An arginine, long and positively charged, sits on a strand of the YCII-related domain-containing protein from Bacteroidota, our target. The binder is a 117-residue nanobody, numbered sequentially along its chain rather than by an antibody scheme.

Target sequence: MKKLLLVILLTGFAIASYAQDQREFSYTEGDTTYVMKRYVFMLLNKGETRSQDSTEAAKIQEQHLAHLNKLSEMGKLIVAGPFEEGGDHRGLLIFDVATVEEALKLEAEDPAVKTGRLSMEAFFWWGAKGTVIR

Starting nanobody: QVQLVESGGGLVQPGGSLRLSCAASRSLSSFWQVGWYRQAPGKERESVASHVIGEGIKYADSVKGRFTISRDNAKNTVYLQMNSLKPEDTAVYYCTTWDLRSIKFSWGQGTQVTVSS

All structures and outcomes here are computed, not measured. Each candidate carries one edit to the nanobody and is compared with the parent sequence, the best design up to that point. At the outset, the nanobody has no reliable modelled position on the target.

L100K puts a positive charge in place of a CDR3 leucine whose contacts are unknown. How does it look for binding?

Prediction: Poor; binding deteriorates. The nanobody still cannot be placed with confidence, so no contact explains the loss.

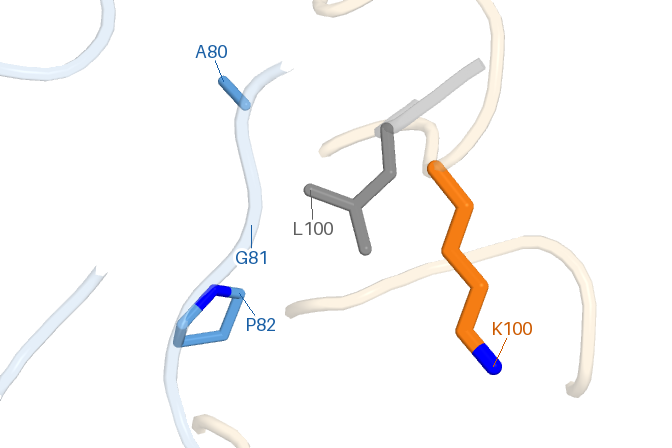
L100K near target Ala80, Gly81 and Pro82, with the old side chain gray, the new one orange and target residues blue. Throughout, dashed lines are the polar contacts of just the one model drawn; the text counts only contacts that most of the models share.

S102D makes a small polar CDR3 residue acidic, again with no known contacts to go on. Does the candidate gain or lose affinity?

Prediction: It loses affinity. Its position stays uncertain, as does the cause.

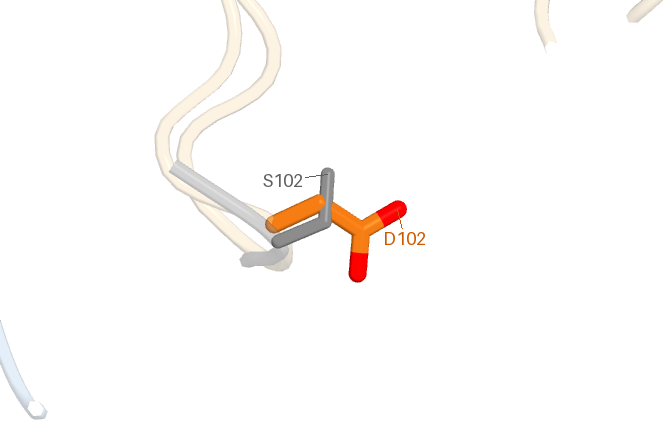
S102D, with no target residue near enough to draw.

I103N exchanges a hydrophobic CDR3 isoleucine, which has no established partners, for a polar amide. Is this candidate a stronger binder than the parent sequence?

Prediction: No, weaker. No dependable pose emerges, though the loss of nonpolar surface may matter.

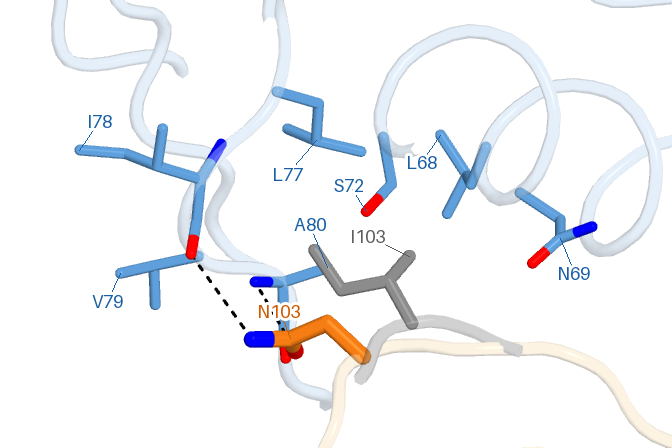
I103N near target Leu68, Asn69, Ser72, Leu77 and Ala80.

K104N removes the charge from the next CDR3 residue, whose partners are also unknown. Does it undermine the parent sequence?

Prediction: Yes, expected binding declines. Without a settled pose, the reason remains open.

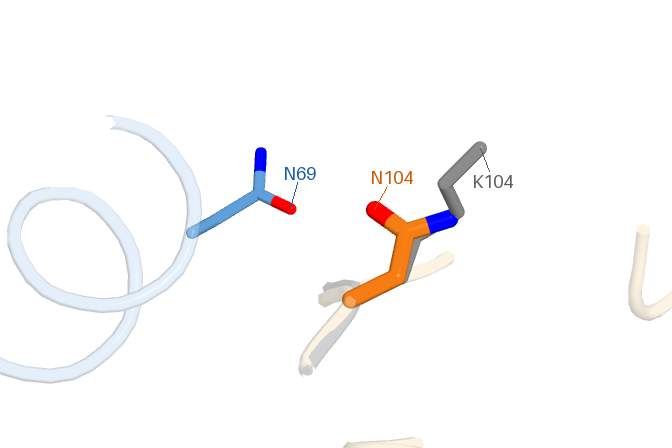
K104N beside target Asn69.

I103G removes the side chain of Ile103, still without defined contacts. How would you rate this edit?

Prediction: Harmful, most likely. The placement remains unresolved, and glycine may leave the loop more flexible with less to bury.

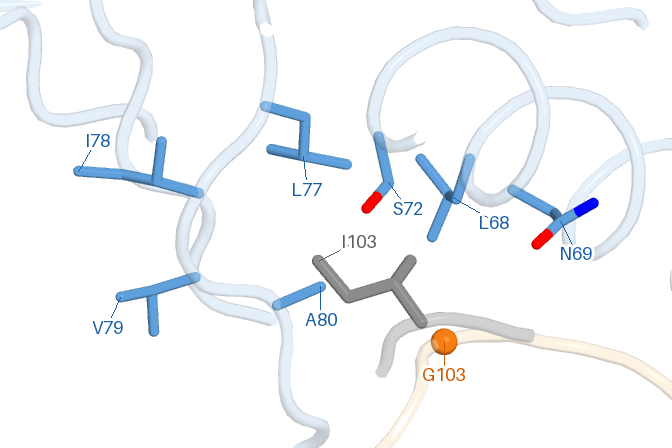
I103G near target Leu68, Asn69, Ser72, Leu77 and Ala80.

I103L keeps the size and hydrophobicity of that same isoleucine but moves its branch point away from the backbone. How does this look for binding?

Prediction: Promising; binding improves, and a confident pose appears. Leu103 rests against target Ser72, Leu77, Val79 and Ala80, and its backbone hydrogen-bonds to target Asn69. Since isoleucine, asparagine and glycine all fare worse, this largely nonpolar patch probably needs the right shape as well as hydrophobicity. I103L enters the parent sequence.

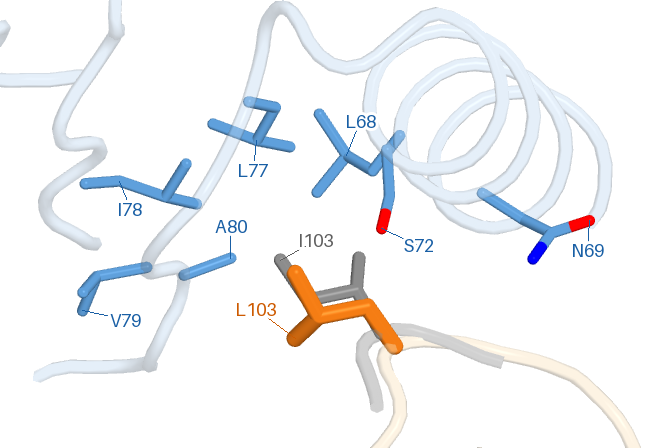
I103L among target Asn69, Ser72, Leu77, Val79 and Ala80.

L100F enlarges CDR3 Leu100, which now just grazes target Ala80, Gly81 and Pro82. Is affinity gained or lost?

Prediction: It is lost. The ring packs against target Pro82, but framework Asp61 gives up its hydrogen bond to target Thr55. The added bulk may shift the nanobody at a distant contact's expense.

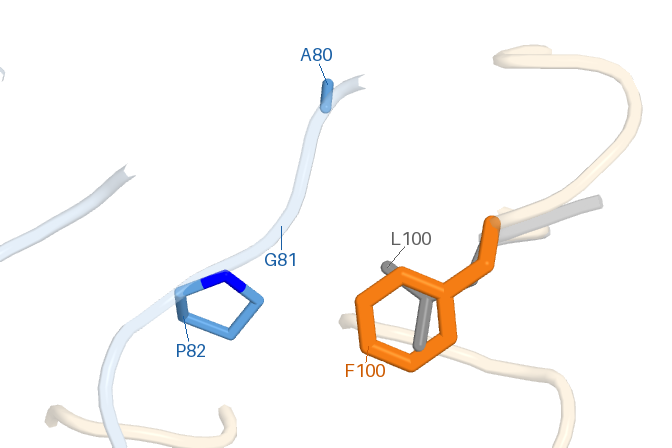
L100F beside target Ala80, Gly81 and Pro82.

G54R adds a long, positive side chain in CDR2, where the backbone of Gly54 hydrogen-bonds to target Arg90, the arginine on the strand. Is this a stronger binder?

Prediction: No, far weaker, and the confident pose disappears. Repulsion from target Arg90 is a plausible cause.

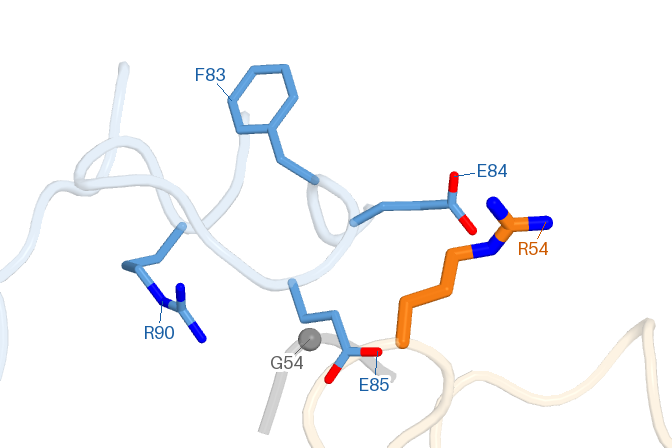
G54R laid onto the parent sequence's pose, near target Phe83, Glu84, Glu85 and Arg90.

G54K puts lysine at the same glycine, whose backbone bonds to target Arg90. Does it undermine what the parent sequence does well?

Prediction: Yes, binding suffers severely. Again the nanobody cannot be placed reliably, which suggests that positive charge is unwelcome here despite the nearby target glutamates.

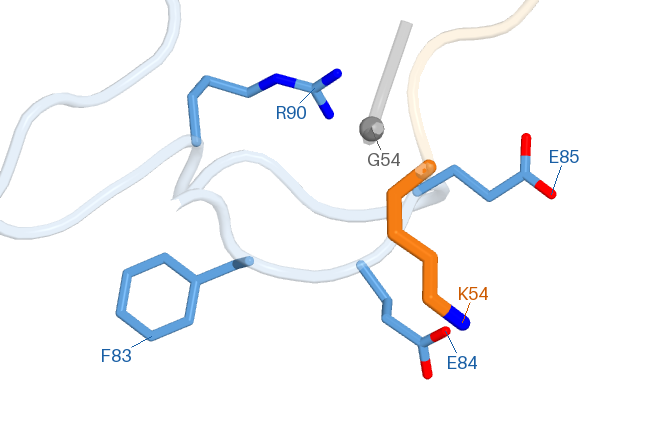
G54K laid onto the parent sequence's pose, near target Phe83, Glu84, Glu85 and Arg90.

F105L trades an aromatic ring in CDR3 for a smaller hydrophobic group. Phe105 lies against Glu62, Leu65 and Ala66 on a target helix. How would you rate the edit?

Prediction: Very harmful, most likely. No trustworthy pose survives. The broad, flat ring probably covers this helix face in a way leucine cannot.

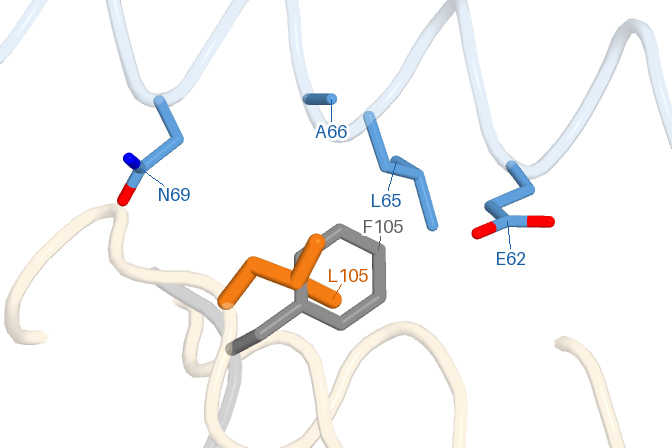
F105L near target Glu62, Leu65, Ala66 and Asn69.

W98V shrinks CDR3 Trp98, which packs against target Leu65 and Leu68 and hydrogen-bonds to the backbone of that Leu65. How does it look for binding?

Prediction: Poor; binding weakens. Val98 keeps only the packing on target Leu65. Elsewhere, binder Leu100 picks up target Pro82, and Leu103 gains target Leu68 and Asn69 but leaves Ser72. Binder Trp32 loses target Leu68, and Asp61 loses its bond to target Thr55. The rearrangement apparently cannot replace a ring that both covers leucines and donates a hydrogen bond.

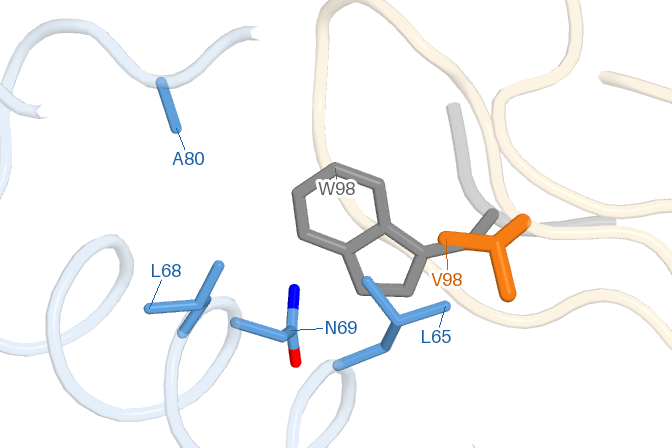
W98V near target Leu65, Leu68, Asn69 and Ala80.

V52D puts an acid in place of CDR2 Val52, which leans on target Gln61. Does the candidate gain or lose affinity?

Prediction: It gains affinity. Asp52 keeps the packing and adds a hydrogen bond to target Gln61. Binder Ile53 now touches target Glu84 and forms a backbone-to-backbone hydrogen bond with Glu85, while binder Glu55 meets target Gln61 and gives up its salt bridge to Arg90. Framework Asp61 and Lys64 lose hydrogen bonds to target Ser54. A polar partner for the glutamine seems to reseat CDR2 to net advantage. V52D joins I103L in the parent sequence.

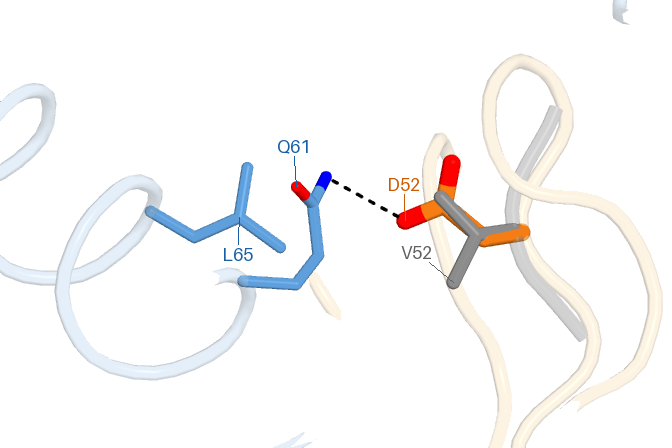
V52D beside target Gln61 and Leu65.

G54E places a negative side chain on CDR2 Gly54, still bonded through its backbone to target Arg90. Is this a stronger binder than the updated parent sequence?

Prediction: Yes, stronger. Glu54 retains the backbone bond, packs along target Arg90 and hydrogen-bonds to target Gln61, and binder Glu55 gains a salt bridge to target Arg50. Charge probably matters more than size here, although arginine and lysine were tried without Asp52. G54E is carried forward.

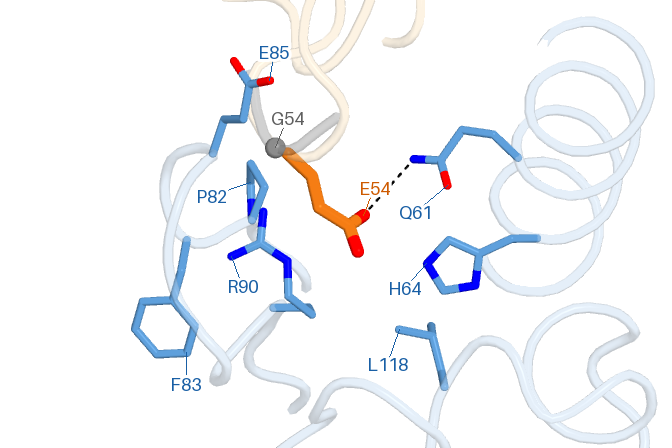
G54E among target Gln61, His64, Pro82, Glu85 and Arg90.

G56N adds an amide to CDR2 Gly56, which only brushes target Glu85. Does it undermine the parent sequence?

Prediction: Yes, binding drops sharply and the pose becomes uncertain. So faint a contact does not explain this; the loop may need a backbone shape that glycine adopts most easily.

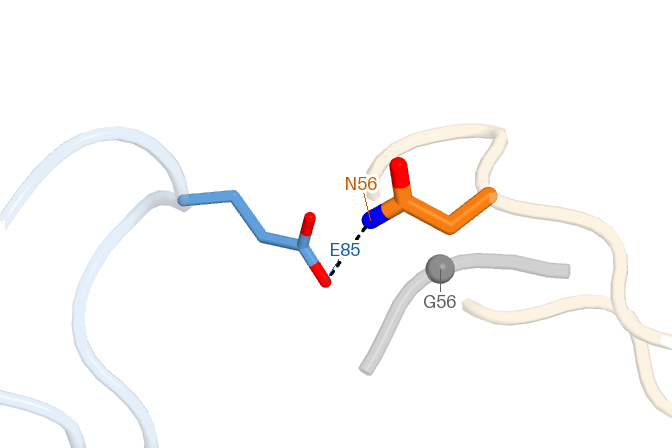
G56N beside target Glu85.

G56E gives that same glycine, at the fringe of target Glu85, an acidic side chain. How would you rate it?

Prediction: Very harmful, most likely. Glu56 finds no stable partner. Binder Ile53 loses its contacts with target Glu84 and Glu85, and binder Glu55 leaves target Gln61. New contacts from binder Tyr37, Glu54 and Lys58, to target Glu62, Pro82 and Ala57 respectively, do not compensate. Repulsion may contribute, but neutral asparagine also fares badly, pointing to a need for glycine itself.

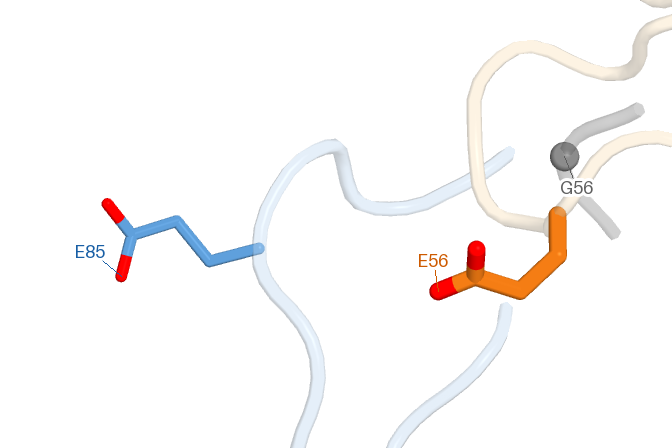
G56E beside target Glu85.

The best design overall combines I103L, V52D and G54E. It has a confident modelled interface and is predicted to bind far better than the start.

Final nanobody: QVQLVESGGGLVQPGGSLRLSCAASRSLSSFWQVGWYRQAPGKERESVASHDIEEGIKYADSVKGRFTISRDNAKNTVYLQMNSLKPEDTAVYYCTTWDLRSLKFSWGQGTQVTVSS

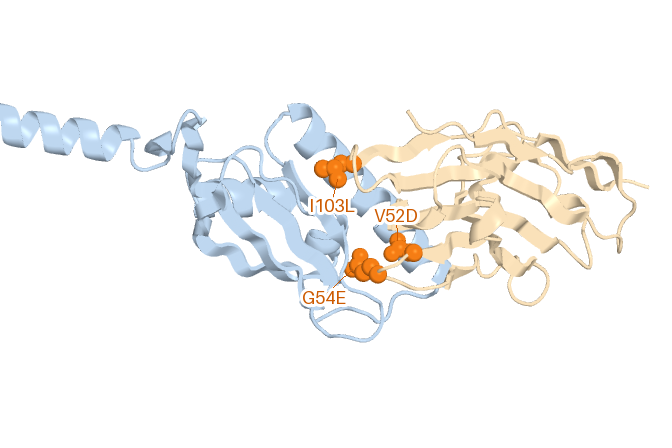
The final complex, with the target pale blue, the nanobody pale orange and the side chains that differ from the start as orange spheres.

On this target, the predictions favor large hydrophobic side chains over the helix bearing Leu65 and Leu68. Binder Trp98 and Phe105 sit there, and shrinking either costs predicted affinity. Binder Leu103 suits the adjoining patch of target Ser72, Leu77 and Ala80. In CDR1, Trp32 spans both target leucines and Ala80 through Pro82, though no edit tests it.

In CDR2, the predictions favor acids. Asp52 and Glu54 hydrogen-bond to target Gln61, Glu54 also lies along target Arg90, and Glu55 forms salt bridges with target Arg50 and Arg117. Between them, binder Ile53 pairs backbones with target Glu85.

The preference for acids is local, however, and the predictions favor keeping glycine at binder position 56. They also argue against positive charge at binder position 54, lysine or phenylalanine at 100, and isoleucine, asparagine or glycine at 103.